Interviewer: What is the starting design, and how does it sit? The target is a RelE/StbE family mRNA interferase toxin from a type II toxin-antitoxin system in an unclassified Rhizobium.

Target sequence: MKVVWSTTARHDLVHIRAYIARFHPQAARKVGSHIVEAVDSISRHPELGTRTRLVDVRRLVVPGGPYVIYYRLAATSIEVLEVFDGRRAAPRTIGPEDEV

Starting minibinder, 77 residues: MKKKEIKKLIKSLLRKLQEALKNGASDEEMDKLLAEIIKYADQLDDEEARNEITKYAFTFFGYKDNGKIEELFKKIR

A model of the two together, with the target as the first chain:
């Protein structure tokens, strides 16, 4: 399936790398690849993520890391809506009542 | 800025990113380049170009670049 990175998600990548680089430079150098690889997995297996209460929105925890991907599953594409550190932040796309 | 000038700037920034990786630039320099690349990519009309720029920019640490930057440049119209 086609992958679309929203404007929010692209800037989330910038912020995530910048934050990690302050404390864990070696991890910062790999985090982008880990997140992009997880998105590639979603493009091959679009239902990997857990359903949310929003019918077309799913959530995936990036393997091995604390990062969470929220994405919209469309007929021919997935849209990455946001990426964030699940230990430090909450999703901005949906509220707590929309999580399953 | 005109669309053509934005594309030229993005290509220049991507080459600077490639050189920074090769030369062991600081993480602060890398963060500034990435932020600028994404900022100017936002100004492109072409969604596929924006996505390919993003993918390239954030996977460069595990990426051999012999010719892949030139392939990306062909996709930025």
């Amino acid at each position: 399936m086609k992958v679309v990175w929203s404007t929010t998600a692209r800037h989330d990548l910038v912020h995530i790398r910048a934050y990690i680089a302050r404390f864990h430079p070696q991890a910062a150098r790999k985090v982008g690849s880990h997140i992009v690889e997880a998105v590639d997995s979603i493009s091959r297996h679009p239902e990997l993520g857990t359903r949310t209460r929003l019918v077309d929105v799913r959530r995936l925890v990036v393997p091995g890391g604390p990062y969470v991907i929220y994405y919209r599953l469309a007929a021919t594409s997935i849209e990455v809506l946001e990426v964030f550190d699940g230990r430090r932040a909450a999703p901005r796309t949906i509220g707590p009542e929309d999580e399953v | 800025m005109k669309k053509k000038e934005i594309k030229k700037l993005i290509k220049s920034l991507l080459r600077k990113l490639q050189e920074a990786l090769k030369n062991g630039a600081s993480d602060e320099e890398m963060d500034k380049l990435l932020a600028e690349i994404i900022k100017y990519a936002d100004q492109l009309d072409d969604e596929e170009a924006r996505n390919e720029i993003t993918k390239y920019a954030f996977t460069f640490f595990g990426y051999k670049d012999n010719g892949k930057i030139e392939e990306l440049f062909k996709k930025i119209r």

Designer: Every structure and outcome here is computed, with nothing measured experimentally. The binder lies mainly on helices 2 and 3. Along helix 2, D27, D31 and D42 form salt bridges with target arginines, while L34 and I38 add nonpolar contact. On helix 3, N51 hydrogen-bonds to a target strand, and F58 rests against the target's L13 and V14. This design is our initial reference.

Interviewer: What happens with the binder mutations L34S, A35L and E47Q?

Designer: They are predicted to impair binding severely, and the mutant cannot be placed reliably. L34 leans on target R17, A35 grazes target V14, and E47 touches target V4. Serine may leave a gap, or leucine may crowd the neighboring helix.

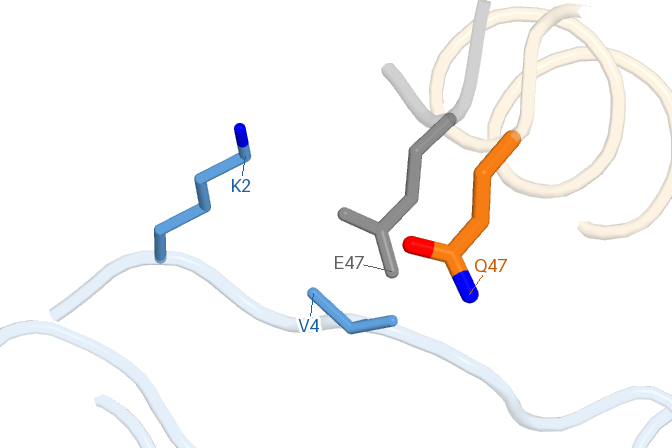
E47Q near target K2 and V4, with the old side chain gray, the new one orange and target residues blue. These views use one predicted model apiece and draw its polar contacts as dashes; the description keeps to bonds found in a majority of the models.

Interviewer: And I38Y, D42E and R50M?

Designer: The calculation strongly disfavors them, finding no dependable pose. All three original residues meet target R10, and I38 also covers target H11 and V14. Methionine would remove a like-charge pairing, but tyrosine's bulk or glutamate's extra length may upset the fit.

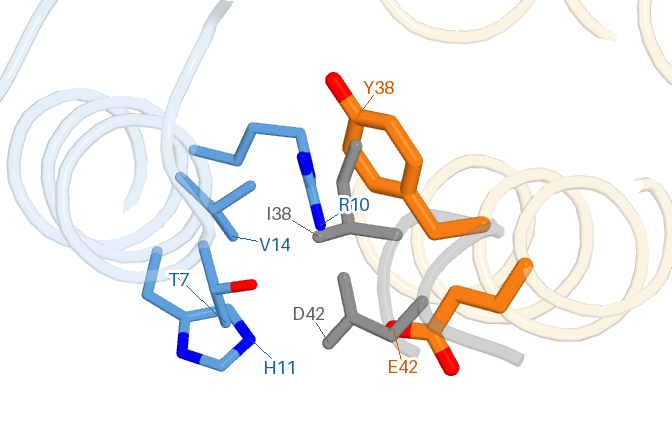
I38Y and D42E with target T7, R10, H11 and V14.

Interviewer: How about D31P, E47Y and T54I?

Designer: This mutant is far less likely to bind, by the model, and its position is uncertain. Proline cannot keep D31's salt bridge to target R17 and tends to distort helices. That makes it a suspect, though the larger residues beside target V4 and R10 could also contribute.

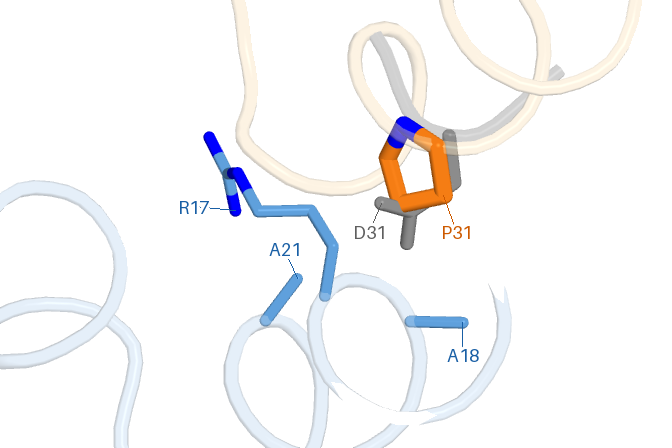
D31P with target R17, A18 and A21.

Interviewer: What do D27A, D42Q, F58N and F61G do?

Designer: They are predicted to be highly deleterious, with no clear docking. They remove the acids that pair with target R17, R29 and R10, plus the rings against target L13, V14 and R17. So much changes that no single loss can be blamed.

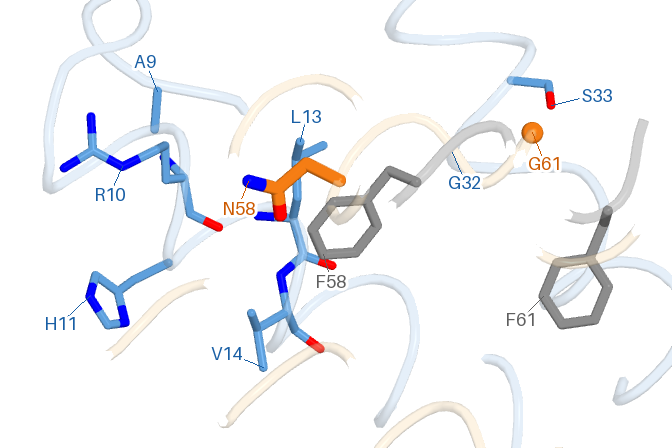
F58N and F61G overlaid on the reference pose, near target R10, L13, V14 and S33.

Interviewer: Suppose we take I38L, N51V and F58I.

Designer: The modelled interface deteriorates sharply, leaving no trustworthy arrangement. Valine lacks the amide with which N51 holds the backbone of target V3 and W5. The other mutations stay hydrophobic but change shape around target V14, which may also matter.

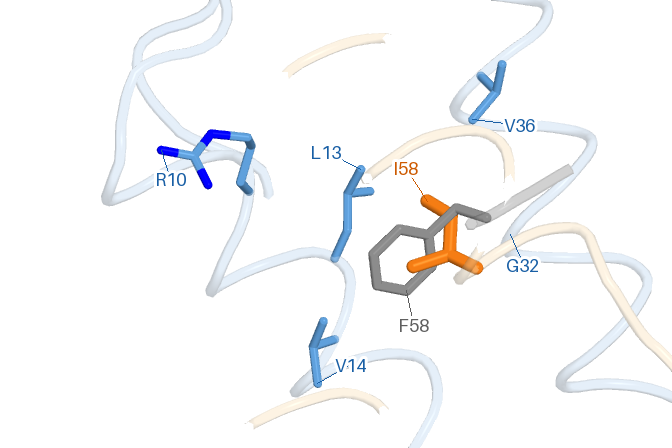
F58I with target L13, V14 and V36.

Interviewer: What about D31Y, F58Y and F61Q?

Designer: Binding is predicted to suffer badly, and the pose is unresolved. Target R17 would lose both D31's charge and F61's ring. Tyrosine at 58 stays aromatic, but its hydroxyl may be unwelcome near target L13 and V14.

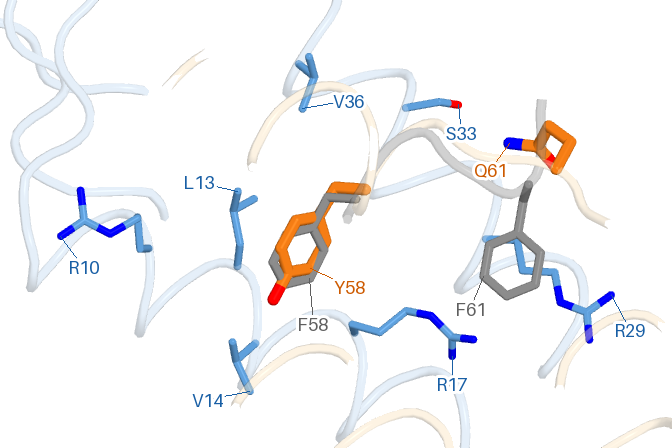
F58Y and F61Q with target L13, V14, R17 and R29.

Interviewer: And M30R, A35S, R50F and K55E?

Designer: These are heavily disfavored by the calculation, with no convincing complex. M30 skims target R17 and K55 skims target D40, so both replacements could introduce repulsion. Any relief from removing R50's charge beside target R10 is not enough.

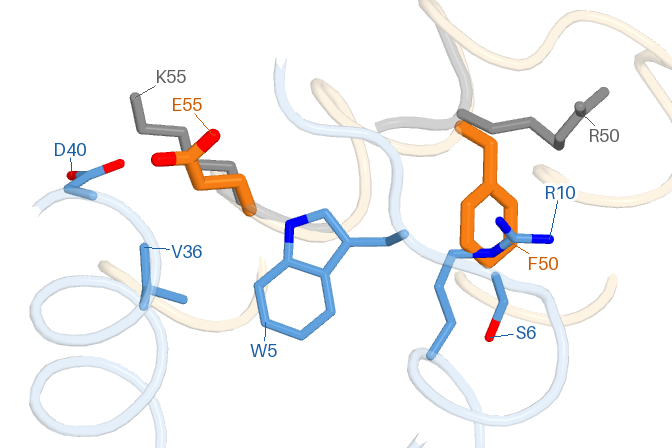
R50F and K55E overlaid on the reference pose, near target W5, R10 and D40.

Interviewer: How does the mutant with D31Y, N51W and T59I fare?

Designer: It is much less likely to bind, by the model, and has no settled placement. It gives up D31's salt bridge to target R17 and alters the loop contact with target V36. Tryptophan probably cannot reproduce N51's compact grip on the target strand either.

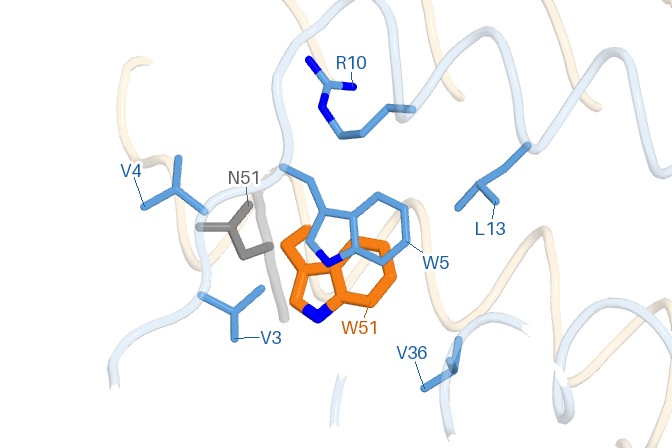
N51W with target V3, V4 and W5.

Interviewer: What comes of D27E, M30E and L34K, all on helix 2?

Designer: They are predicted to impair binding. E27 keeps the salt bridge to target R17 but loses the one to R29, while E30 pairs with both arginines. K34, however, replaces nonpolar contact with a positive charge beside target R17, which may outweigh the new pairings.

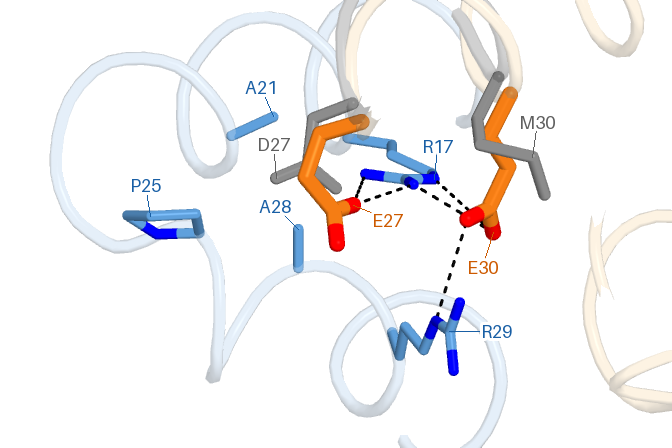
D27E and M30E with target R17, P25 and R29.

Interviewer: And R50I, K55R, F58A and F61Y?

Designer: The modelled interface deteriorates greatly. I50 removes the like charge at target R10, R55 pairs with target D40, and Y61 hydrogen-bonds to target R17. But A58 only brushes the surface that phenylalanine covered, and binder D27 loses its bridge to target R17. Polar gains apparently cannot repay the lost packing.

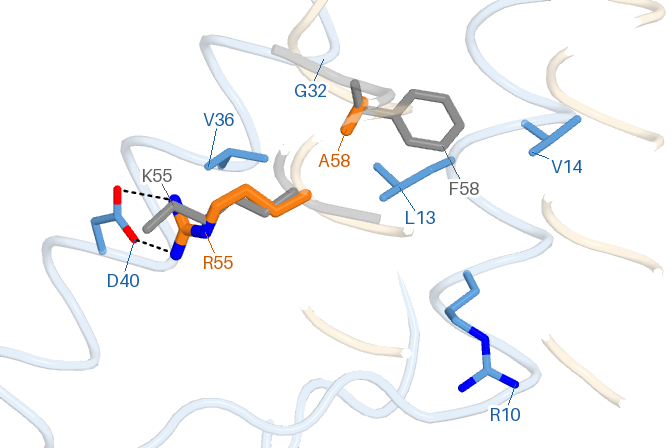
F58A and K55R with target L13, V14, V36 and D40.

Interviewer: What about D27N, D31N, T54V and F60E?

Designer: This set is predicted to be beneficial and becomes the reference. The aspartates' salt bridges give way to hydrogen bonds, from N27 to the backbone of target P25 and from N31 to target R17. V54 keeps threonine's contact with target R10 and adds W5, a ring suited to a nonpolar neighbor. E60 makes a backbone hydrogen bond to target S33, where F60 had no steady contact. The credit cannot be divided among them.

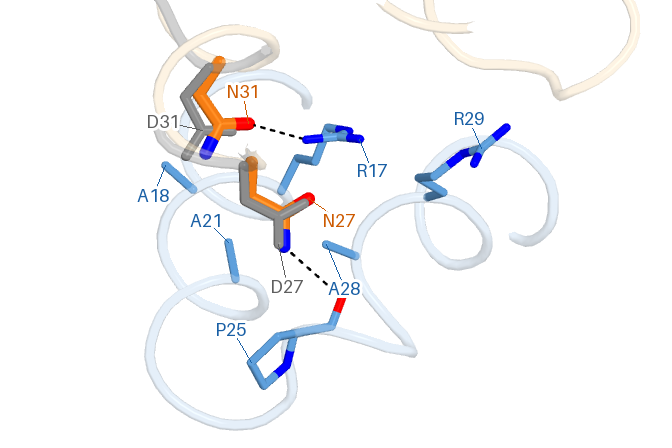
D27N and D31N with target R17, A18, A21 and P25.

Interviewer: From there, what do N31E, R50N and F58I do?

Designer: They are predicted to be very deleterious, and no reliable pose emerges. Glutamate could pair with target R17 but is longer than N31, and asparagine removes the like charge near target R10. Isoleucine may cover target L13, V14 and R17 less well than F58's ring.

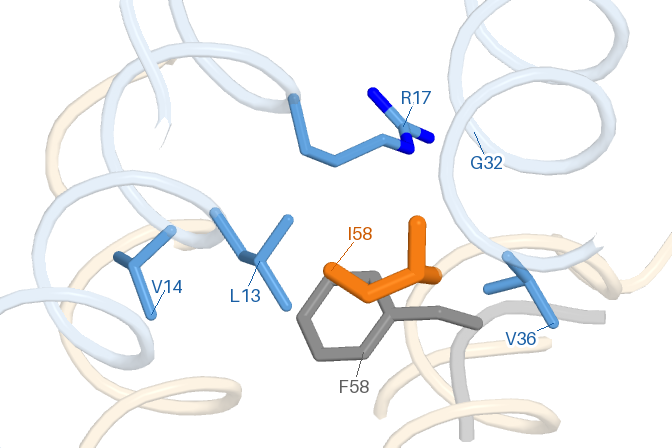
F58I with target L13, V14 and R17.

Interviewer: And Y56F, Y63I and I69M?

Designer: The modelled interface improves, so these mutations join the reference. None of the new residues touches the target steadily, and Y63 only grazed target R29. Elsewhere, binder N27 gains a hydrogen bond to target R17 and N51 regains one to the backbone of target V3, while E60's bond to target S33 goes. The effect may be indirect, through the binder's own packing.

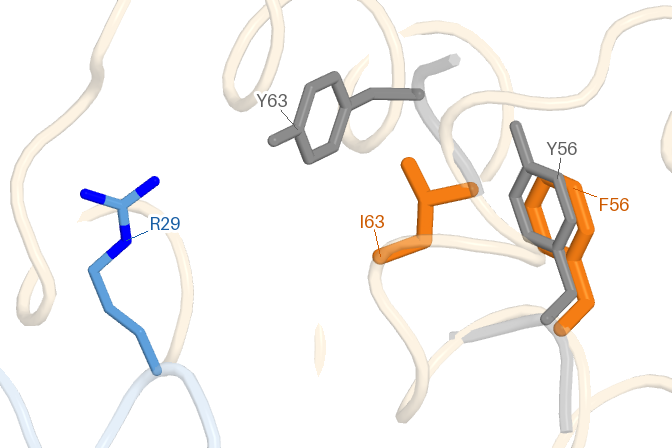
Y63I and Y56F with target R29.

Interviewer: What happens with L21A, K75E and R77D?

Designer: The calculation disfavors them by a wide margin, and the contacts do not explain why. Binder position 21 just reaches target R29 before and after, and the other two make no lasting contact. A less well-filled core or the charge reversals could be responsible.

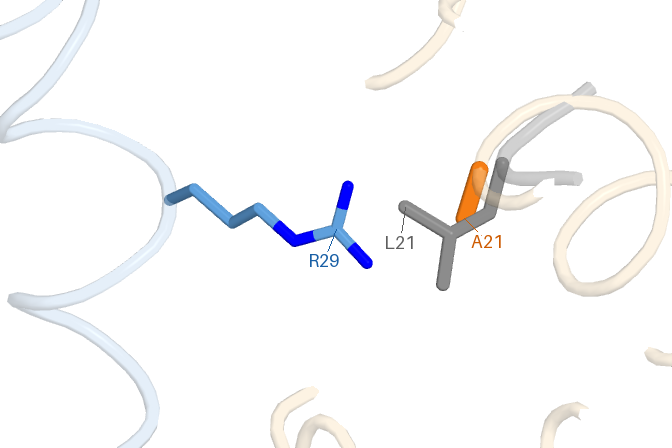
L21A with target R29.

Interviewer: How about L34I, V54A and F58Q?

Designer: A large loss of binding is predicted, without a credible pose. Alanine shortens the reach toward target W5 and R10, glutamine brings polarity to target L13 and V14, and isoleucine reshapes the contact with target R17. Together they probably erode the nonpolar center.

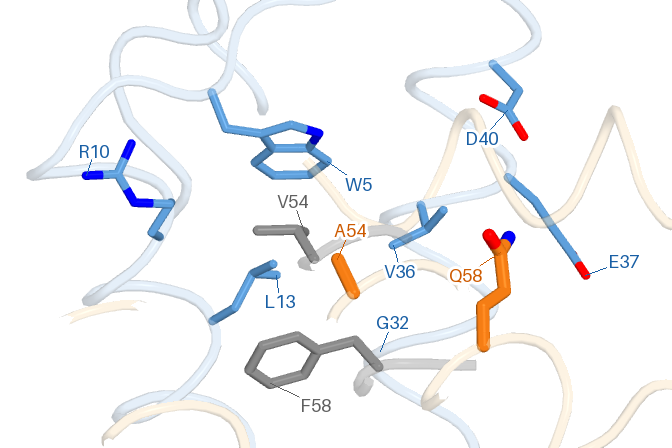
F58Q and V54A overlaid on the reference pose, near target W5, R10 and L13.

Interviewer: And I6V, N27D and N31S?

Designer: That mutant is less likely to bind, by the model. D27 restores salt bridges to target R17 and R29 but drops the hydrogen bond to target P25. S31 no longer bonds to target R17, and binder E60 loses a salt bridge to target R29. V6 stays off the interface. Restoring the acid is apparently not enough to offset the other changes.

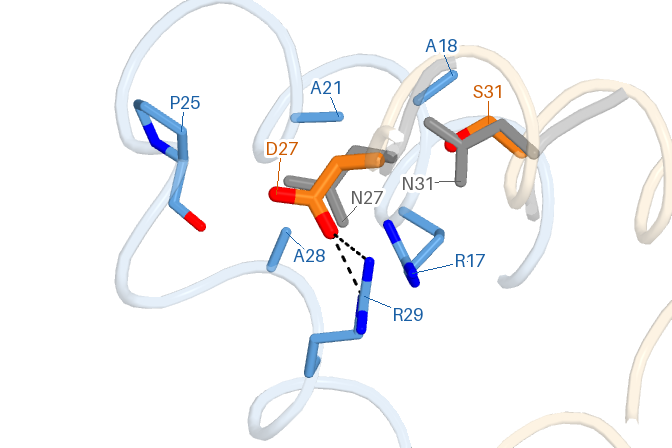
N27D and N31S with target R17, A18, A21 and R29.

Interviewer: Which design comes out best overall?

Designer: The reference carrying D27N, D31N, T54V, Y56F, F60E, Y63I and I69M. It is predicted to bind better than the start, with a confidently modelled interface.

Final sequence: MKKKEIKKLIKSLLRKLQEALKNGASNEEMNKLLAEIIKYADQLDDEEARNEIVKFAFTEFGIKDNGKMEELFKKIR

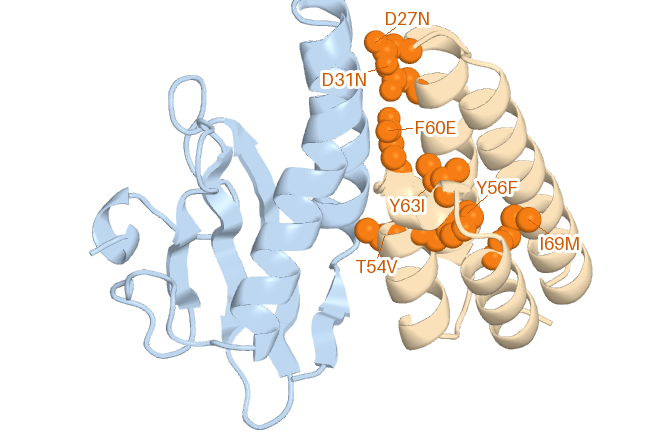
The final complex, with the target pale blue, the binder pale orange and side chains that differ from the start as orange spheres.

Interviewer: So what does this target want from a binder?

Designer: The predictions favor a nonpolar center, with binder F58 against target L13 and V14, I38 across target R10, H11 and V14, L34 along target R17, and V54 on target W5. Around it they favor precise polar contacts: binder N51 to the strand backbone, D42 to target R10 and H11, and E60 to target R29. Neutral amides at binder positions 27 and 31 serve well near target R17, so more salt bridges are not automatically better.

The predictions argue against replacing F58, putting bulky residues or proline at 31, losing the amide at 51, and placing positive charge beside target R17. Because every mutation comes with others, these are patterns, not isolated effects, and positions with little target contact can matter too.